# Designing a minibinder for a HicB family antitoxin

The target is a toxin-antitoxin system HicB family antitoxin from Bacillales.

Target sequence: MSAKKQFPLRLDPKIYEALELWSSDEFRSVNSHIEFVLREALKNAGRLPGRPNTNANRMTPSAPDENNSQE

Starting binder: SNYYYELLIPLPISGESKELREAVKILAMITPRAAKMVGMSRKEWAANVRLNLRSARENGFLPSQKDVEETFEEVLAAA

Here is the predicted structure of the unmutated complex.
């Protein structure tokens, strides 16, 4: 709970406004939406607790770390 | 504008390992994605990526300037 680190994310005003629009479409606050996007990306990369037995991962052959951004 | 908003984003991991660094990379990638939604120039969103990698370095999330530079190149290549 209090042991988790917080990252000071710096956002140009135009980018902040884009994130407000995006989060509003998803019925979230900006902070909650960023947390959601972060969690989903970490989950998809296999970096979040509870990962290996999800439906997304149970039968798919895993390539080493190529699934996320590049490679 | 000459200013930025700052949001404190709780990381869903508590380690100081490669997972922490991956979280930083993902957070830096959020700004190019948002910038595309509003047609922002590459120069403008790349500047915001640099701001966040600097924040990461200053706050101990990236251990060296080399990591900052490598992460910046990765974000630019992926965007």

Every structure and outcome here comes from computation, with no affinity measured.

## The strand and nearby helices

Q: The starting binder is the first parent. Its Ile13 grazes target Leu42 and Arg47, and its Val38 rests on target Ala18. What happens on changing isoleucine 13 to valine and valine 38 to alanine?

A: Predicted affinity is about the same, so the parent stays. Val13 remains peripheral and Ala38 meets target Lys14, suggesting that both sites tolerate less bulk.

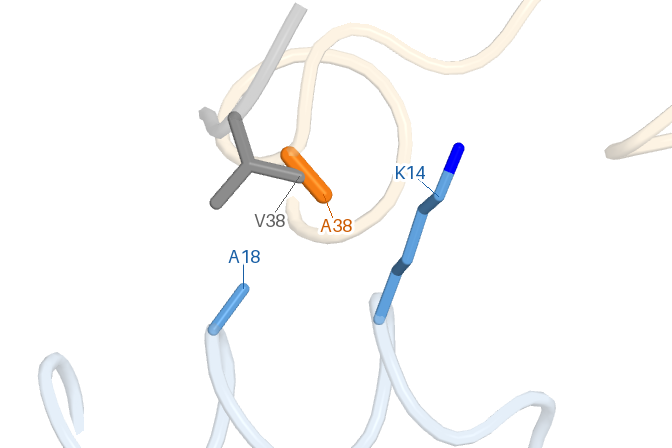
Valine 38 to alanine near target Lys14 and Ala18, with the old side chain gray, the new one orange and target residues blue. In every panel, a dashed line is a polar contact in that particular model; the text follows the consensus of the predictions, so the two can differ.

Q: Binder Tyr3 touches target Pro13, and Tyr4 target Arg10. Binder Leu7 and Ile9 pair with the target's strand, Leu7 contacting its Leu11 and Tyr16, Ile9 its Leu9 and Ile34. What about tyrosine 3 to phenylalanine, tyrosine 4 to aspartate, leucine 7 to valine and isoleucine 9 to methionine?

A: The variant has lower predicted affinity. The strand stays paired, but Val7 loses target Leu11 and Met9 leaves target Leu9 for Asn31 and Glu35. Looser hydrophobic packing may contribute.

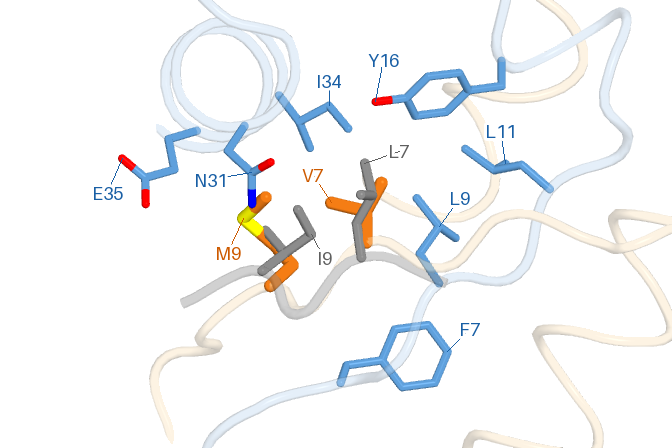
Leucine 7 to valine and isoleucine 9 to methionine among target Leu9, Leu11, Tyr16 and Ile34.

Q: In the binder's second helix, Arg54 has no lasting target contact and Ser55 touches target Arg10. What follows from arginine 54 to glutamate and serine 55 to aspartate?

A: Predicted affinity hardly moves. Asp55 forms a salt bridge with target Arg10, perhaps gaining little because water competes for both charges. The parent is kept.

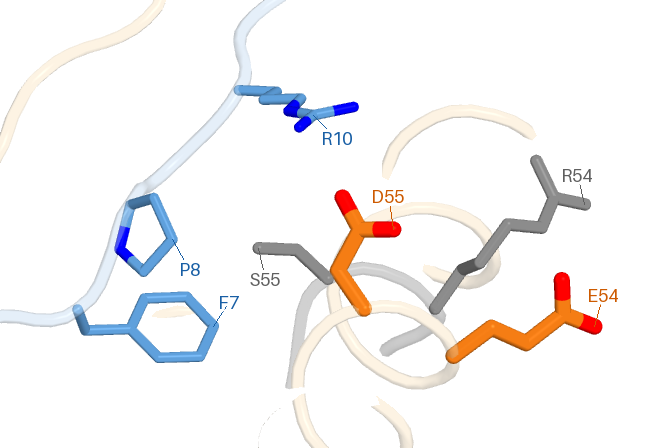
Arginine 54 to glutamate and serine 55 to aspartate, with target Arg10.

## The hydrophobic core

Q: Binder Leu7 lies against target Leu11 and Tyr16. Binder Thr31 touches target Ile15, Trp45 grazes it, and Glu74 has no stable contact. How do leucine 7 to histidine, threonine 31 to leucine, tryptophan 45 to threonine and glutamate 74 to tyrosine fare?

A: Predicted affinity is much lower, with no reliable complex. Polar histidine may suit this greasy site poorly, and removing tryptophan could destabilize the fold.

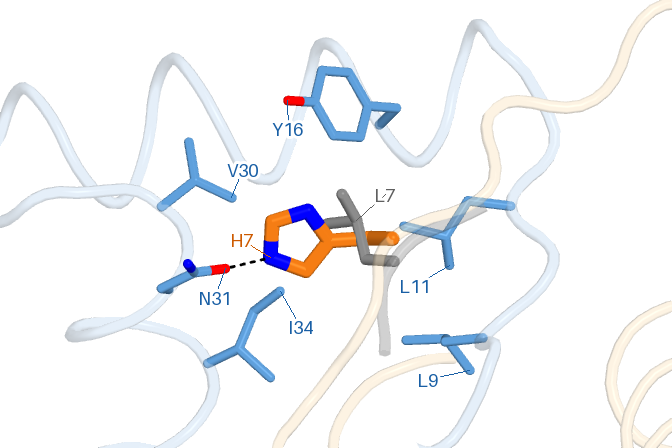
Leucine 7 to histidine near target Leu9, Leu11 and Tyr16.

Q: Binder Ile9 contacts target Leu9 and Ile34, while Phe61 covers target Lys5 and Phe7. What comes of isoleucine 9 to asparagine and phenylalanine 61 to histidine?

A: The result is far lower predicted affinity and an uncertain binding position. Both edits add polarity against hydrophobic partners, a plausible cost.

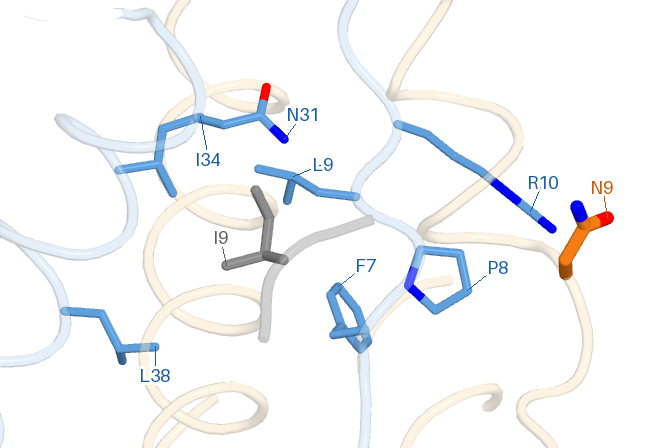
Isoleucine 9 to asparagine, overlaid on the parent's pose near target Leu9 and Ile34.

Q: Binder Pro12, in a loop, nestles against target Leu38, Arg39, Leu42 and Leu48. What about proline 12 to tryptophan, with glutamate 74 to leucine away from the interface?

A: Predicted affinity is sharply lower, and the binder cannot be placed confidently. Tryptophan may crowd a site suited to proline's compact ring.

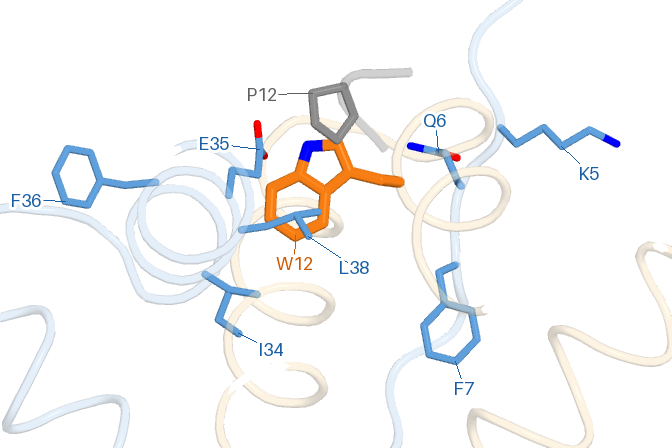
Proline 12 to tryptophan, overlaid on the parent's pose near target Glu35 and Leu38.

Q: Binder Ile9 touches target Leu9 and Ile34. Binder Leu11 touches target Phe7 and bonds backbone to backbone with target Lys5. What do isoleucine 9 to leucine and leucine 11 to glutamate do?

A: They give much lower predicted affinity and no dependable model. Leucine favors strands less than isoleucine does, and glutamate puts charge beside an aromatic ring; either could matter.

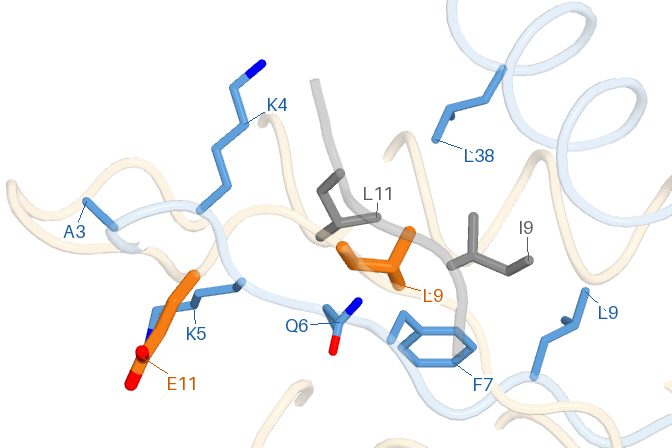
Isoleucine 9 to leucine and leucine 11 to glutamate, overlaid on the parent's pose near target Lys5, Phe7 and Leu9.

Q: In the binder's first helix, Glu19 meets target Arg47, Ile26 target Leu38, Ala41 and Leu42, and Leu27 target Phe7 and Leu38. Binder Asn48 hydrogen-bonds to the target backbone at Arg10 and Asp12. What about glutamate 19 to arginine, isoleucine 26 to leucine, leucine 27 to isoleucine and asparagine 48 to phenylalanine?

A: Predicted affinity is far lower, leaving the interface unresolved. Phenylalanine cannot replace asparagine's hydrogen bonds, and Arg19 may repel target Arg47.

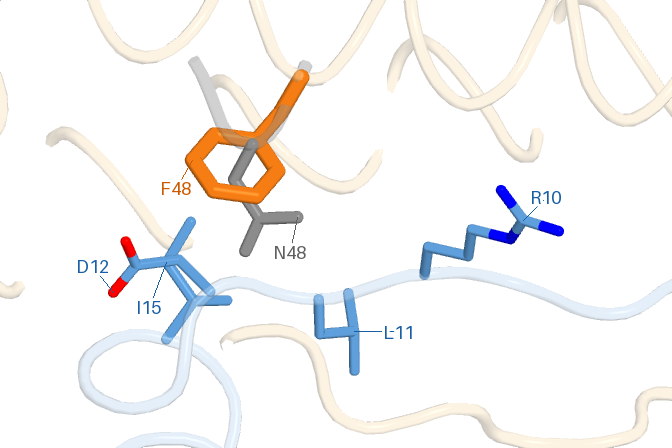
Asparagine 48 to phenylalanine near target Arg10, Leu11, Asp12 and Ile15.

Q: Binder Asn52 hydrogen-bonds to the backbone of target Arg10. What happens with asparagine 52 to tryptophan, plus glutamate 74 to histidine outside the contact area?

A: No trustworthy complex emerges, and predicted affinity is much lower. A bulky ring may obstruct the target backbone that a small amide can satisfy.

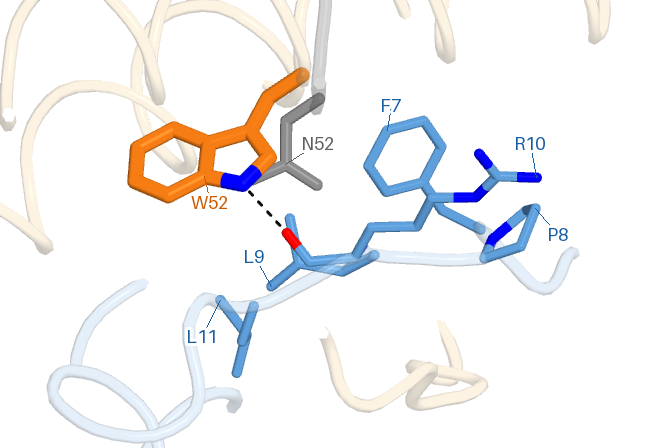
Asparagine 52 to tryptophan beside target Leu9 and Arg10.

Q: Binder Leu11 and Leu27 touch target Phe7, Glu22 touches target Leu42 and Arg47, and Ile26 joins Leu27 against target Leu38. How do leucine 11 to phenylalanine, glutamate 22 to aspartate, isoleucine 26 to valine and leucine 27 to phenylalanine fare?

A: Predicted affinity is far lower, without a settled binding mode. The added rings may overcrowd target Phe7 while valine leaves a gap.

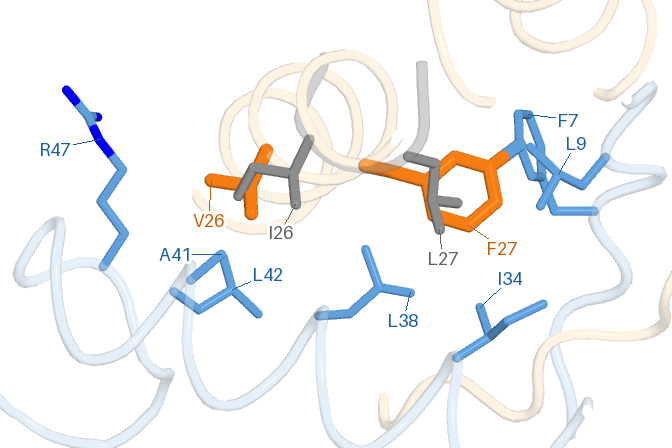
Isoleucine 26 to valine and leucine 27 to phenylalanine near target Phe7, Leu38 and Leu42.

## The edges of the interface

Q: Binder Met40, in a loop, lies on target Lys14 and Ile15, and Ala56 on target Phe7. What follows from methionine 40 to alanine and alanine 56 to tyrosine?

A: Predicted affinity is lower. Tyr56 hydrogen-bonds to the backbone of target Pro8, but Ala40 only brushes target Lys14. Lost hydrophobic cover may outweigh the new bond.

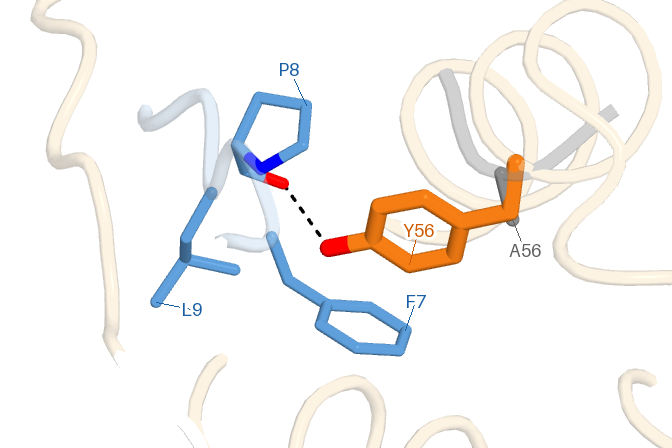
Alanine 56 to tyrosine beside target Phe7, Pro8 and Leu9.

Q: Binder Tyr5 pairs with the backbone of target Leu11 and contacts target Pro13 and Tyr16; Ala78 has no regular partner. What about tyrosine 5 to proline and alanine 78 to asparagine?

A: This variant's predicted affinity is lower. Pro5 keeps the same partners, so contacts do not explain it, though proline often suits strands poorly.

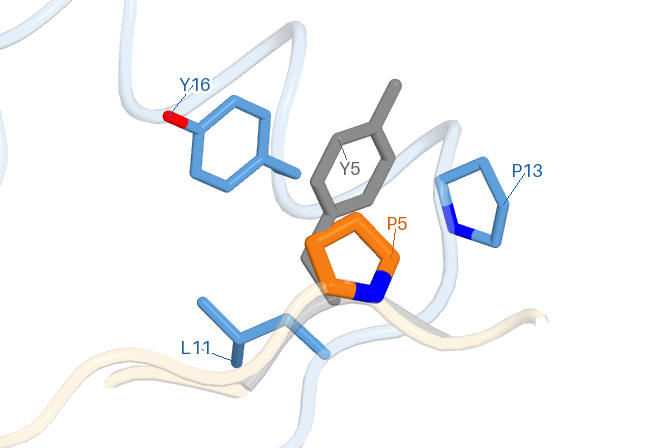
Tyrosine 5 to proline near target Leu11, Pro13 and Tyr16.

Q: Binder Tyr3 rests on target Pro13, while Ala78 lies off the interface. What do tyrosine 3 to asparagine and alanine 78 to leucine do?

A: They leave predicted affinity essentially unchanged, and the parent stays. Asn3 merely skims the target, suggesting that the ring is dispensable.

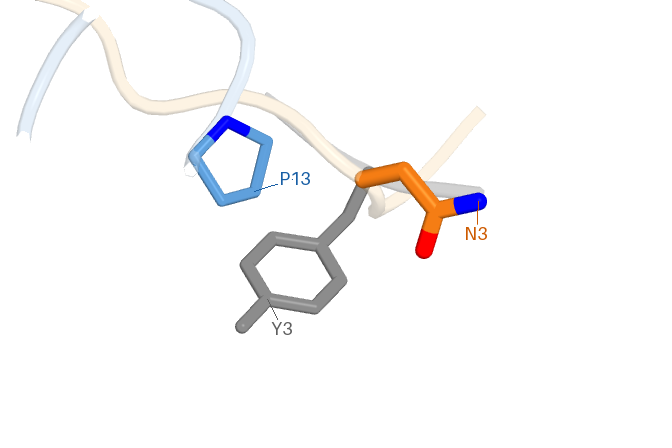
Tyrosine 3 to asparagine beside target Pro13.

Q: Binder Glu6 touches target Pro8 and forms a salt bridge with target Arg10; Val38 touches target Ala18. What comes of glutamate 6 to histidine and valine 38 to isoleucine?

A: Predicted affinity is higher, and this variant becomes the parent. His6 lies against target Arg10, and Ile38 reaches both target Lys14 and Ala18. Better packing may offset the lost salt bridge, though neither edit is tested alone.

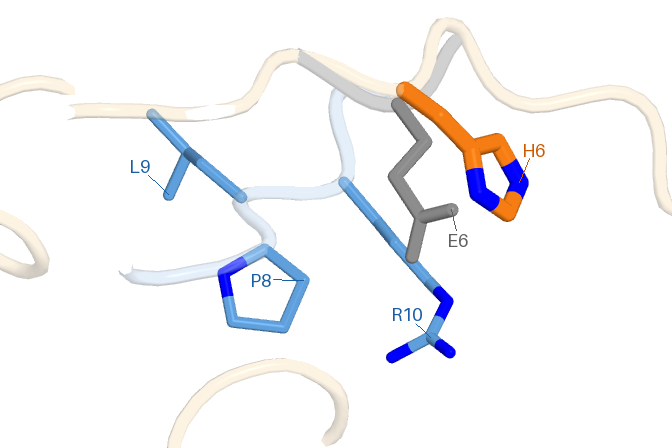
Glutamate 6 to histidine near target Pro8 and Arg10.

Q: Binder Leu8 touches target Gln6 and Pro8, its backbone bonding to target Asn31. Binder Thr31 grazes target Leu11 and Ile15. What about leucine 8 to arginine and threonine 31 to isoleucine?

A: With higher predicted affinity, this variant is the new parent. Arg8 keeps only the backbone bond, while Ile31 settles against target Leu11. Isoleucine may fill that nonpolar space while retaining threonine's branching; the leucine tried earlier, among other edits, lacks that shape.

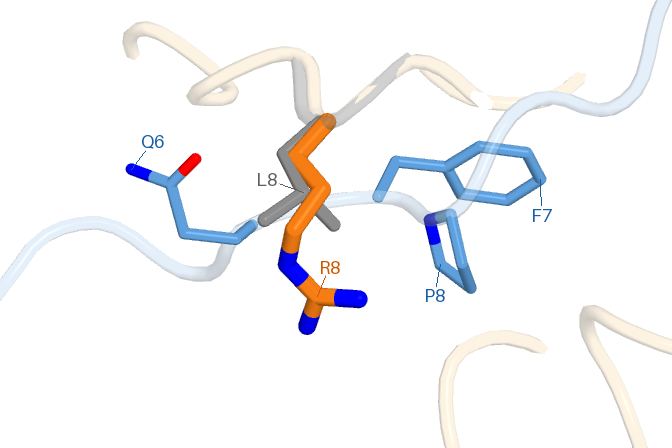
Leucine 8 to arginine near target Gln6, Phe7 and Pro8.

## The strand and its surroundings

Q: Binder Tyr4 now spans target Arg10 to Asp12, Leu7 pairs with target Leu9, Arg8 bonds to target Asn31, and Pro10 touches target Lys4, Gln6 and Glu35. How do tyrosine 4 to asparagine, leucine 7 to aspartate, arginine 8 to leucine and proline 10 to glutamate fare?

A: Predicted affinity is lower. Leu8 touches target Gln6, but the other new residues barely reach the target. Asp7 loses its strand pairing, plausibly because charge suits this hydrophobic site poorly.

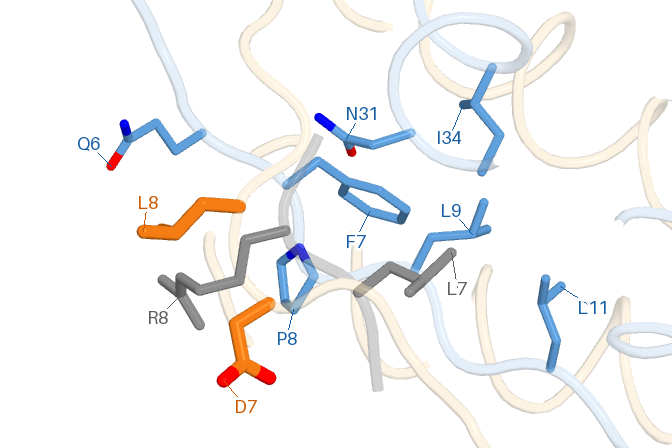
Leucine 7 to aspartate and arginine 8 to leucine near target Gln6, Leu9 and Leu11.

Q: Binder Tyr4 and Tyr5 line target Arg10 to Pro13, Leu20 grazes target Lys5, and Asn52 bonds to target Arg10's backbone. What about tyrosine 4 to histidine, tyrosine 5 to proline, leucine 20 to phenylalanine and asparagine 52 to leucine?

A: The variant shows much lower predicted affinity. His4 bonds to target Leu11 and Phe20 meets target Lys5, but Pro5 loses target Pro13. Leu52 trades its hydrogen bond for packing on target Phe7 and Leu9, probably a poor exchange.

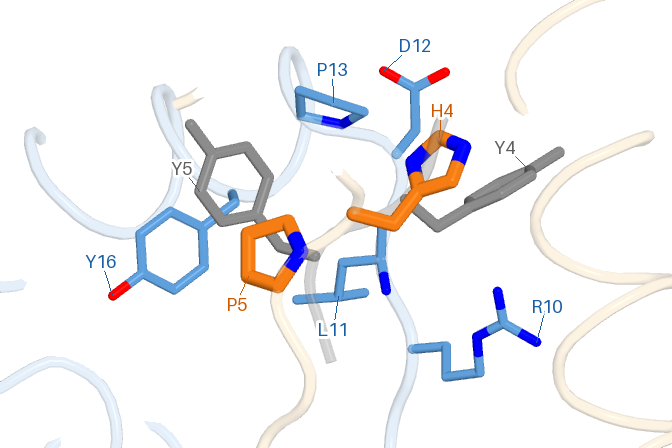
Tyrosine 4 to histidine and tyrosine 5 to proline near target Leu11, Pro13 and Tyr16, with the parent overlaid on the variant's pose.

Q: Binder Ser14 has no persistent contact, Glu19 grazes target Arg47, Glu22 target Leu42 and Arg47, and Ser55 target Pro8. What follows from serine 14 to lysine, glutamate 19 to threonine, glutamate 22 to leucine and serine 55 to aspartate?

A: Predicted affinity is higher, and all these edits carry forward. Thr19 hydrogen-bonds to target Arg47, Leu22 presses against target Leu42 and Arg47, and Asp55 forms its salt bridge with target Arg10. That bridge brought no evident gain earlier, so Thr19 and Leu22 may matter more.

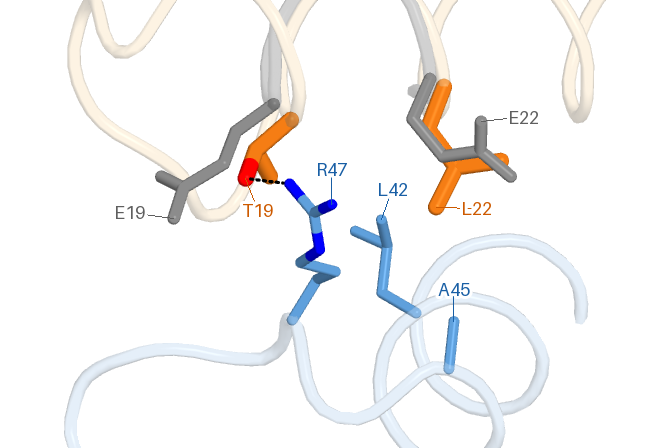
Glutamate 19 to threonine and glutamate 22 to leucine near target Leu42, Ala45 and Arg47.

Q: Binder Ile9 contacts target Leu9 and Ile34, and Phe61 covers target Lys5, Phe7 and Pro8. What do isoleucine 9 to valine and phenylalanine 61 to glutamine do?

A: Predicted affinity is far lower. Val9 loses target Leu9, while Gln61 bonds to target Gln6's backbone but gives up target Lys5 and Pro8. Both edits shrink the hydrophobic surface, a likely cause.

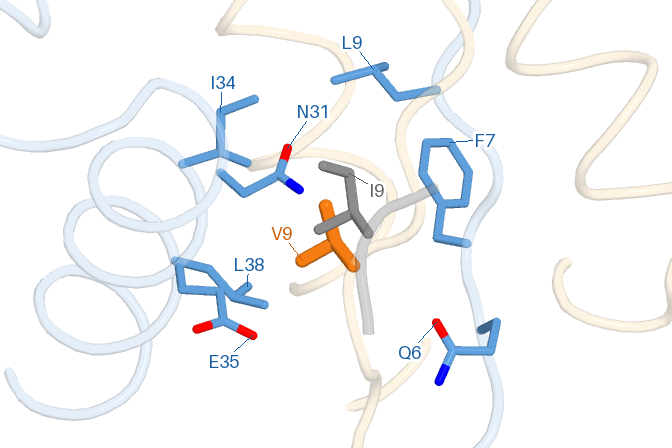
Isoleucine 9 to valine near target Phe7, Leu9 and Ile34.

## The whole interface

The best design carries His6, Arg8, Lys14, Thr19, Leu22, Ile31, Ile38 and Asp55. Its modelled interface is confident, and its predicted affinity is much higher than the starting binder's.

Final binder: SNYYYHLRIPLPIKGESKTLRLAVKILAMIIPRAAKMIGMSRKEWAANVRLNLRDARENGFLPSQKDVEETFEEVLAAA

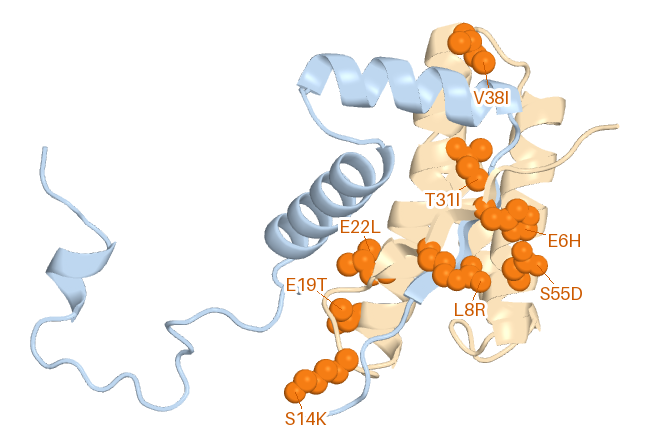
The final complex, with the target pale blue, the binder pale orange and side chains changed from the start as orange spheres.

The predictions favor a binder strand that pairs with the target's backbone through binder positions 5, 7, 9 and 11. Tyr5 and Leu7 cover target Tyr16, Ile9 fits target Leu9 and Ile34, and Leu11 meets target Phe7. Compact binder Pro12 and aliphatic Ile26 and Leu27 surround target Leu38, while aromatic Phe61 covers target Phe7. Small amides at binder positions 48 and 52 satisfy the target backbone around Arg10.

Predicted gains accompany hydrophobic side chains at binder positions 22, 31 and 38, together with His6, Arg8 and Thr19. Since edits come in groups, individual credit remains uncertain. With that caveat, the predictions argue against polar residues at binder positions 7, 9, 11 and 61, proline at 5, replacing Ile9 even conservatively, and large rings at 12, 48 and 52.